Engineer: The target is a DUF2267 domain-containing protein from Streptomyces: MSATHTAEFEHVIHTANIWLKAVSEALETEDRHLAHRVLRTWLHTLRDRLTVDAAANFAAQLPELLRGVYYDGWVPSSVPVKYDRTAFVNRFAQEAMVSTEAVPRIVPAVTDTVRGRLSPGQLDRAMEQLPHGVRTLFEPAPVSA

The starting antibody Fv, with heavy (HC) and light (LC) chains each numbered sequentially, is: VH: EVQLVESGGGLVQPKGSLKLSCAASGFTLSDYRMNWVRQAPGKGLEWVARISYIIEPIVTYYADSVKDRFTISRDDSQSMLYLQMNNLKTEDTAMYYCVRGGFAYWGQGTSVTVSS VL: DIQMTQSPASLSASVGETVTITCRASGNIYNRLAWFQQKQGKSPQLLVYNTNRLVDGVPSRFSGSGSGTQYSLKINSLQPEDFGSYYCQHDYGRPVTFGGGTKLEIK

A model of the two together, with the target as the first chain:
Amino acid sequence: MSATHTAEFEHVIHTANIWLKAVSEALETEDRHLAHRVLRTWLHTLRDRLTVDAAANFAAQLPELLRGVYYDGWVPSSVPVKYDRTAFVNRFAQEAMVSTEAVPRIVPAVTDTVRGRLSPGQLDRAMEQLPHGVRTLFEPAPVSA
Amino acid sequence: EVQLVESGGGLVQPKGSLKLSCAASGFTLSDYRMNWVRQAPGKGLEWVARISYIIEPIVTYYADSVKDRFTISRDDSQSMLYLQMNNLKTEDTAMYYCVRGGFAYWGQGTSVTVSS
Amino acid sequence: DIQMTQSPASLSASVGETVTITCRASGNIYNRLAWFQQKQGKSPQLLVYNTNRLVDGVPSRFSGSGSGTQYSLKINSLQPEDFGSYYCQHDYGRPVTFGGGTKLEIK
């Protein structure tokens, strides 16, 4: 057994790695750097579309290390950043370093992974604040998938 | 006007082979996960195979009952999905459906009978 | 792999009655549960996805519920067109599996 005074940090790192593995599996890739960029981008683009209170409520459900990733670079005085579907896709592609054509496949896959890791209803509350064109990138209807 | 039309079913002897086709129209095939689902006479639905593409390369998945005998593939230039079925068994007798990833669009099915 | 156990296997009911069909998953499927209706000789049709979301055009007398491993489809005030077979299905990042089906017959 490891020394107890380092166990909290080992647990925090282990939990984050479980999420990154789940994201890499959902993206059908072994590229963990890509999985990390995609998850970070997904968190940031959602965060910036939420009000300050909603963003804080969502963050409370994240593991500690990923909550740190989620808050990195956040400018609360500038949110919610009002972008439409096209602007979202372009921003996501640029930040995650993926093609714009892949974004509609990537974003739902990450959403499904995150849904499985959060308490029921928390993701739905965040998604309700998104305009239809952006929300359907996160959760496309079956007639679109 | 999404449409999926299966063909290639028929009667085949055990240990034989058959290749099913699905003509897709109204969407770009390579942008979607695609599935084959089957239904034995008087029985329930059984998922058979999936072909998907999120980030290269293309990935395929199979039910244990068909693994190593069936191969799902596609021809994006012709908008065709395929199911190559080898070493067929009587328990493979079923209606076979071509199904788009969200499971909102199903073809009419093509019937496969494996019988001596 | 996650197995779906659907019950009952068959159900008889009269027009105007309310019925409930259930599915149990062998592991958590995180609300990725769908319900399909199949009329004899026809392809299955999606009714409900993500547990409780109705496909456009599906009558509001259909409703889905559940979480974790336990899920239900409720049909209020049965109509003649509601008789047929019903299947649950999960699509939670694993090989897709369907429940065994429920045949809903007119009494």

Analyst: All structures and outcomes here are model predictions, untested by experiment.

Engineer: The first candidate is HC G102H with LC Y49F. The glycine makes a backbone hydrogen bond with target A145, and the tyrosine rests on target P142. Would ordering it give me a better binder?

Analyst: No, a predicted equivalent, so the starting design remains the incumbent. The pose shifts, the A145 bond goes, and both new rings lie against P142. Gains and losses may cancel.

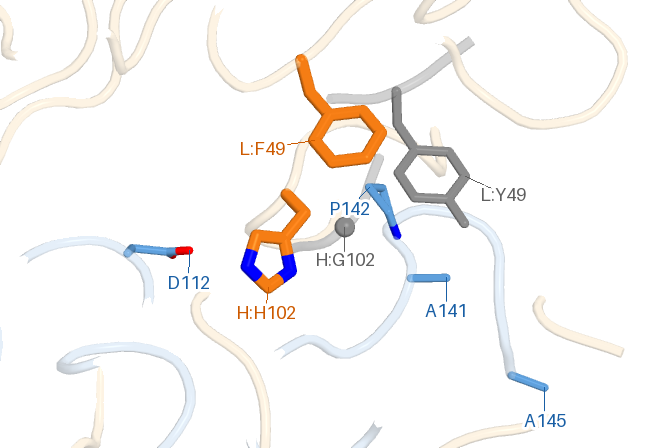
HC G102H and LC Y49F near target D112, P142 and A145, with old side chains gray, new ones orange and target residues blue. Here and below, any dashes link polar atoms that lie close in one sampled model; some don't hold up in repeat predictions, and the text doesn't count them.

Engineer: HC S52 hydrogen-bonds to target E28, and LC Y30 contacts target G116. What affinity change is expected for HC S52D with LC Y30Q?

Analyst: A large predicted decrease, with no reliable binding pose. Aspartate could repel E28 where serine donated a hydrogen bond, but this pair cannot separate the mutations.

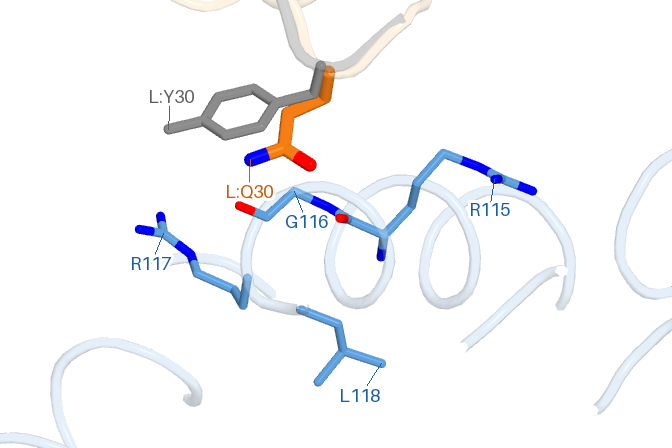
LC Y30Q, overlaid on the earlier pose, near target R115, G116, R117 and L118.

Engineer: HC G101, in CDR-H3, only grazes target A145. Estimate whether G101A improves, impairs or maintains binding.

Analyst: It likely impairs binding severely. Alanine finds no stable contact, and neighbouring HC R100 and G102 lose their hydrogen bonds to A145. The loop may need glycine's compactness or backbone freedom.

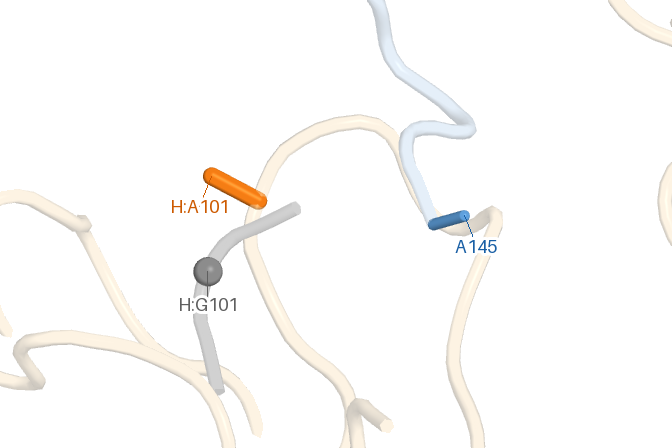
HC G101A beside target A145.

Engineer: HC Y53, in CDR-H2, lies against target R105 and bonds to it through the backbone. Does Y53D favour binding?

Analyst: It is predicted to disfavour it. Aspartate gains a salt bridge with R105, but the backbone bond goes, HC S52 releases target E28, and HC I54 leaves target L27 and E28. The ring probably seats this loop better than a charge pair does.

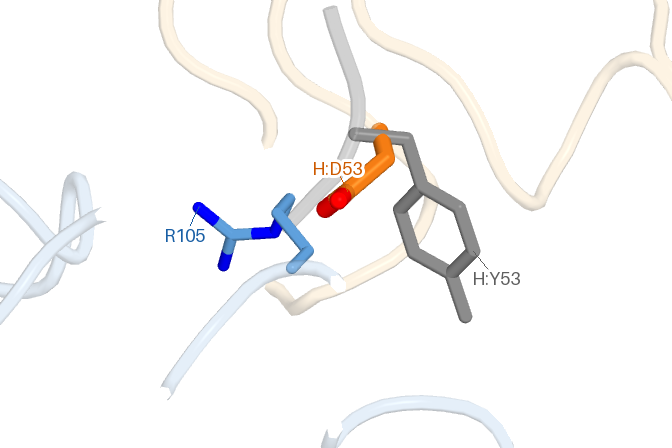
HC Y53D beside target R105.

Engineer: Would ordering HC S52G/Y105H give me a better binder? The serine bonds to target E28, and the tyrosine covers target V143.

Analyst: No, a far worse one by prediction, and its placement is unresolved. Glycine removes the hydroxyl, while histidine offers valine less hydrophobic surface. Either could be responsible.

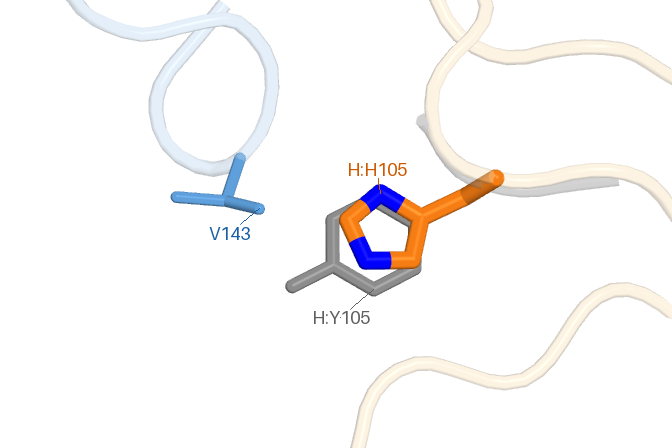
HC Y105H, overlaid on the earlier pose, beside target V143.

Engineer: HC V59 touches target E28, and LC Y30 touches target G116. What affinity change is expected for HC V59N with LC Y30Q?

Analyst: A predicted decrease. In a shifted pose, asparagine bonds to the E28 backbone and HC R50 forms a salt bridge with E28, but HC Y61 loses its bond there. Glutamine merely brushes target R117. The new polar contacts apparently fail to repay what is lost.

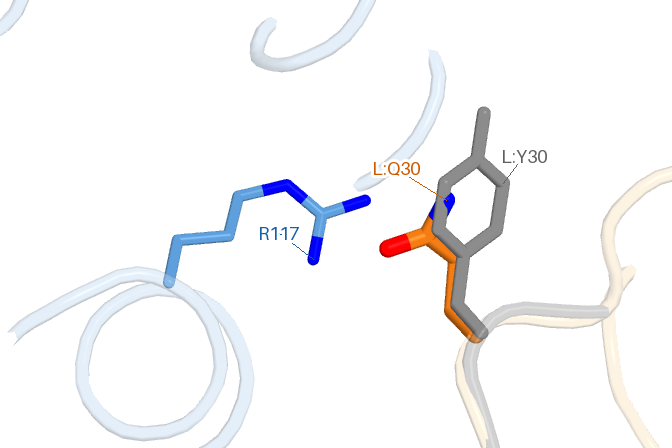
LC Y30Q near target R117, with the old binder overlaid on the new pose.

Engineer: Estimate the effect of HC S52P alone, replacing the serine that bonds to target E28.

Analyst: It likely impairs binding severely, and no dependable pose emerges. Proline lacks the hydroxyl and constrains the backbone. Every candidate replacing S52 so far has lost its pose, suggesting that serine both anchors and shapes the loop.

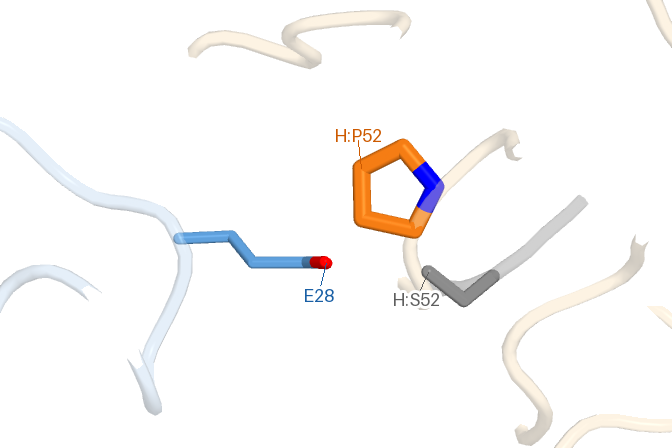
HC S52P beside target E28.

Engineer: LC Y49 rests on target P142. LC R53 pairs with target D124 but sits near the like charges of target R115 and R135. Does LC Y49A/R53G favour binding?

Analyst: The prediction is that it disfavours it. Neither small residue keeps a lasting contact, and the pose moves. Any relief from repulsion seems outweighed by losing the ring and salt bridge.

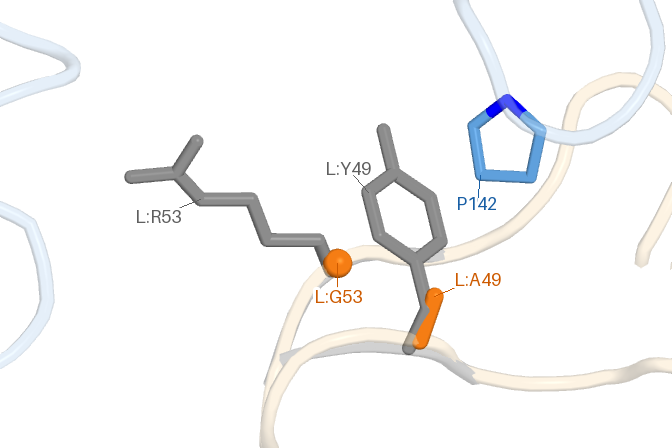
LC Y49A/R53G near target P142, with the old binder overlaid on the new pose.

Engineer: HC G102 has its backbone bond to target A145, while LC N31 has no stable contact. Would ordering HC G102R with LC N31Y give me a better binder?

Analyst: Yes, a better predicted binder, which becomes the incumbent. Arginine keeps the backbone bond, lies along target P142 and A145, and forms a salt bridge with target D112. Tyrosine covers target G116 and P120. HC R100 loses its bond to A145, but the added reach plausibly outweighs that. Neither mutation can claim the gain alone.

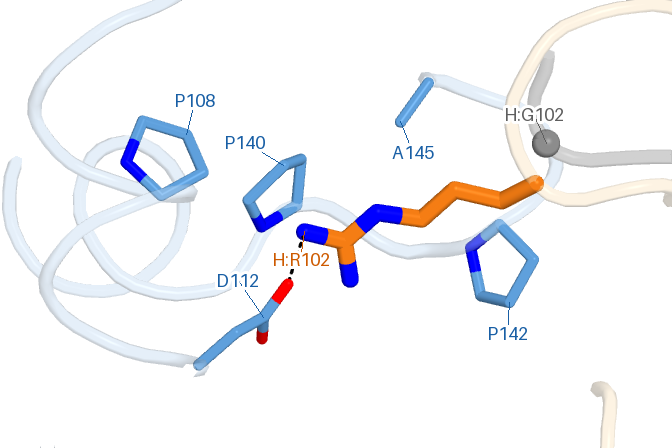
HC G102R among target P108, D112, P140, P142 and A145.

Engineer: HC R33, in CDR-H1, only skims target A26 and E28. What affinity change is expected for R33K?

Analyst: A predicted increase, so it joins the incumbent. Lysine keeps the charge and still just grazes E28, while HC I55 picks up target T29. These contacts do not really explain the gain.

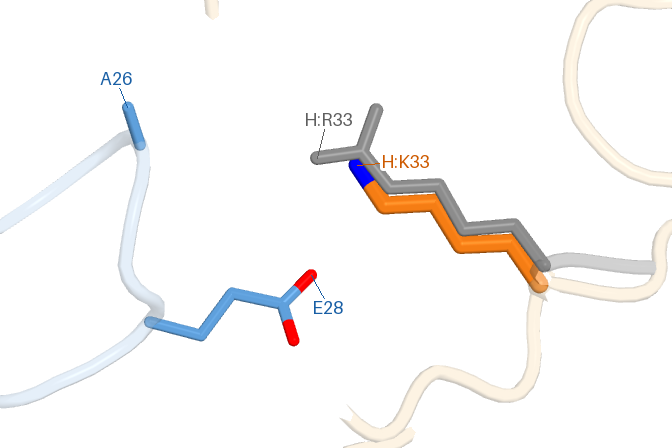
HC R33K near target A26 and E28.

Engineer: HC Y32 contacts target A145, and HC Y53 holds target R105. Estimate the effect of HC Y32V/Y53W.

Analyst: It likely maintains binding, so the incumbent stays. Valine still meets A145, and tryptophan preserves both the packing and the backbone bond at R105. Neither position seems to need tyrosine's hydroxyl.

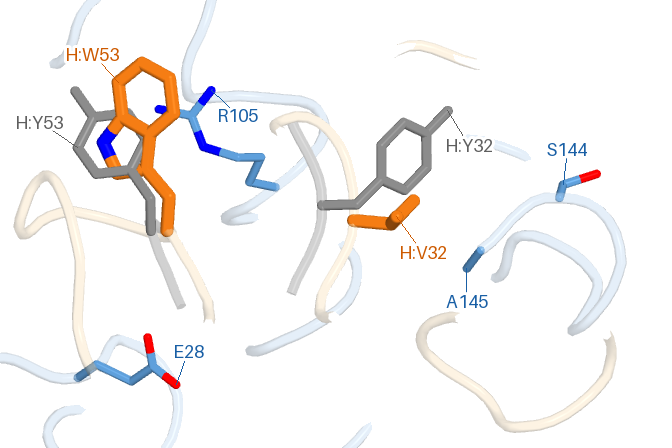
HC Y32V/Y53W with target E28, R105, S144 and A145.

Engineer: Does HC Y32W, at that same contact with target A145, favour binding?

Analyst: It is predicted to disfavour it. Tryptophan touches A145, but HC R102 loses its packing and backbone bond there. Since valine was tolerated, the larger ring may be crowding this spot.

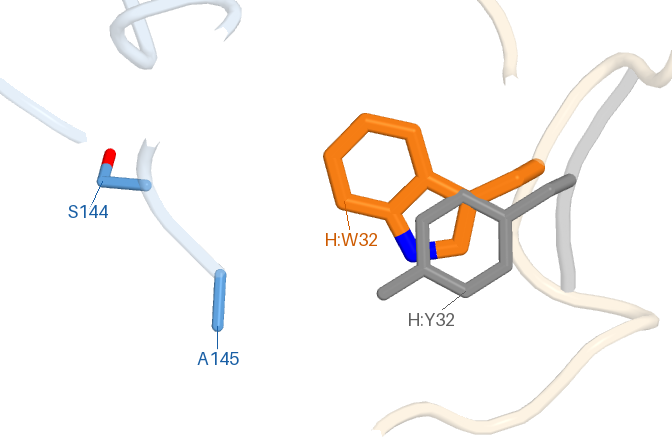
HC Y32W near target S144 and A145.

Engineer: Would ordering HC Y53W/G101D give me a better binder? The tyrosine holds target R105, and the glycine lightly touches target A145.

Analyst: No, a much worse one, as modelled. Tryptophan retains the R105 contacts. Aspartate meets A145, but HC R102 loses its backbone bond there, and HC Y61 its bond to target E28. G101D is the likelier cause, since Y53W was tolerated in another pair and even alanine hurt at 101.

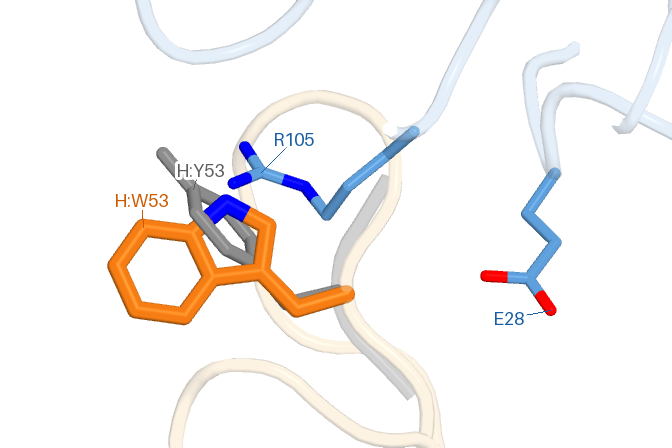
HC Y53W with target E28 and R105.

Engineer: In the incumbent, HC Y105 sits on target V143 and LC R32 against target D112. What affinity change is expected for HC Y105W with LC R32Q?

Analyst: A predicted increase, and both are carried forward. Tryptophan keeps the V143 packing and adds a hydrogen bond to its backbone. Glutamine hardly reaches D112, which may cost little because HC R102 already pairs with it. Their separate contributions are unknown.

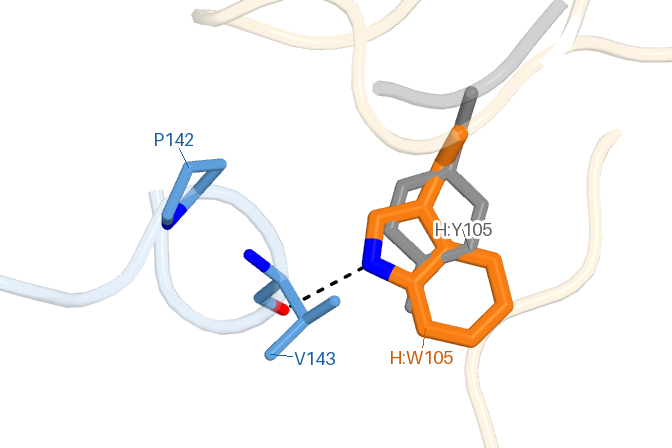
HC Y105W beside target P142 and V143.

Engineer: HC I55 nestles against target L34 and I106. Estimate the effect of I55N.

Analyst: It likely impairs binding, so it is not kept. Asparagine only brushes L34, and HC Y61 loses its bond to target E28. A polar amide probably suits this hydrophobic patch poorly.

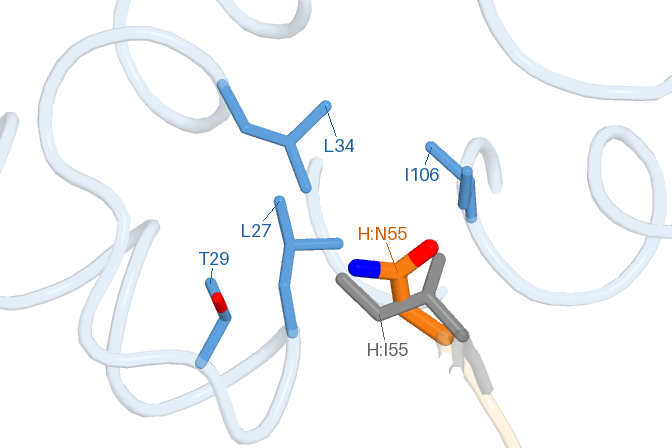
HC I55N among target L27, T29, L34 and I106.

Engineer: Which design is best overall?

Analyst: The one carrying HC R33K/G102R/Y105W and LC N31Y/R32Q. It has a confidently modelled interface and is predicted to bind far better than the start.

Its sequence is: VH: EVQLVESGGGLVQPKGSLKLSCAASGFTLSDYKMNWVRQAPGKGLEWVARISYIIEPIVTYYADSVKDRFTISRDDSQSMLYLQMNNLKTEDTAMYYCVRGRFAWWGQGTSVTVSS VL: DIQMTQSPASLSASVGETVTITCRASGNIYYQLAWFQQKQGKSPQLLVYNTNRLVDGVPSRFSGSGSGTQYSLKINSLQPEDFGSYYCQHDYGRPVTFGGGTKLEIK

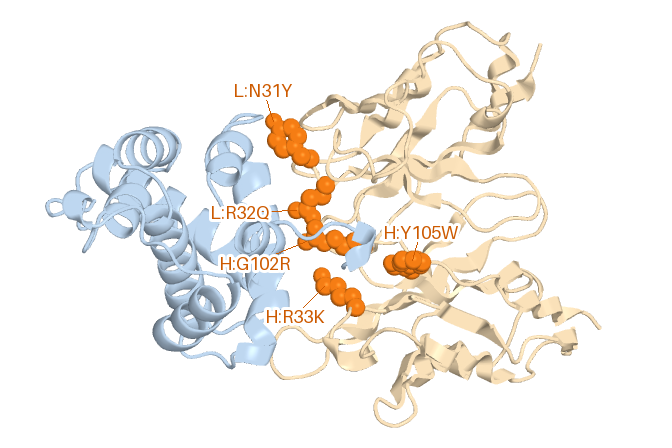
The final complex, with the target pale blue, the binder pale orange and side chains that differ from the start as orange spheres.

Engineer: What does this target want from a binder?

Analyst: Around target E28, the predictions favour hydrogen bonds from HC S52 and Y61, with lysine preferred to arginine at nearby HC 33. Hydrophobic HC I54 and I55 cover the patch formed by target L27, L34 and I106. Target R105 suits an aromatic residue at HC 53, and also forms a salt bridge with HC D31.

At target P142 through A145, they favour backbone hydrogen bonds and close packing from CDR-H3: HC R100, glycine at 101, an arginine at 102 that also reaches target D112, A104, and tryptophan at 105. LC L46 and Y49 flank P142, tyrosines at LC 30 and 31 cover the surface around target G116, and LC R53 pairs with target D124. Support for HC R102, HC W105 and LC Y31 comes only from paired mutations.

The predictions argue against replacing HC S52 or G101, enlarging HC Y32 to tryptophan, putting a polar amide at HC 55, or stripping LC Y49 and R53 together. A new salt bridge is no guarantee either: gains are expected mainly where added contacts leave the existing packing and backbone bonds largely intact.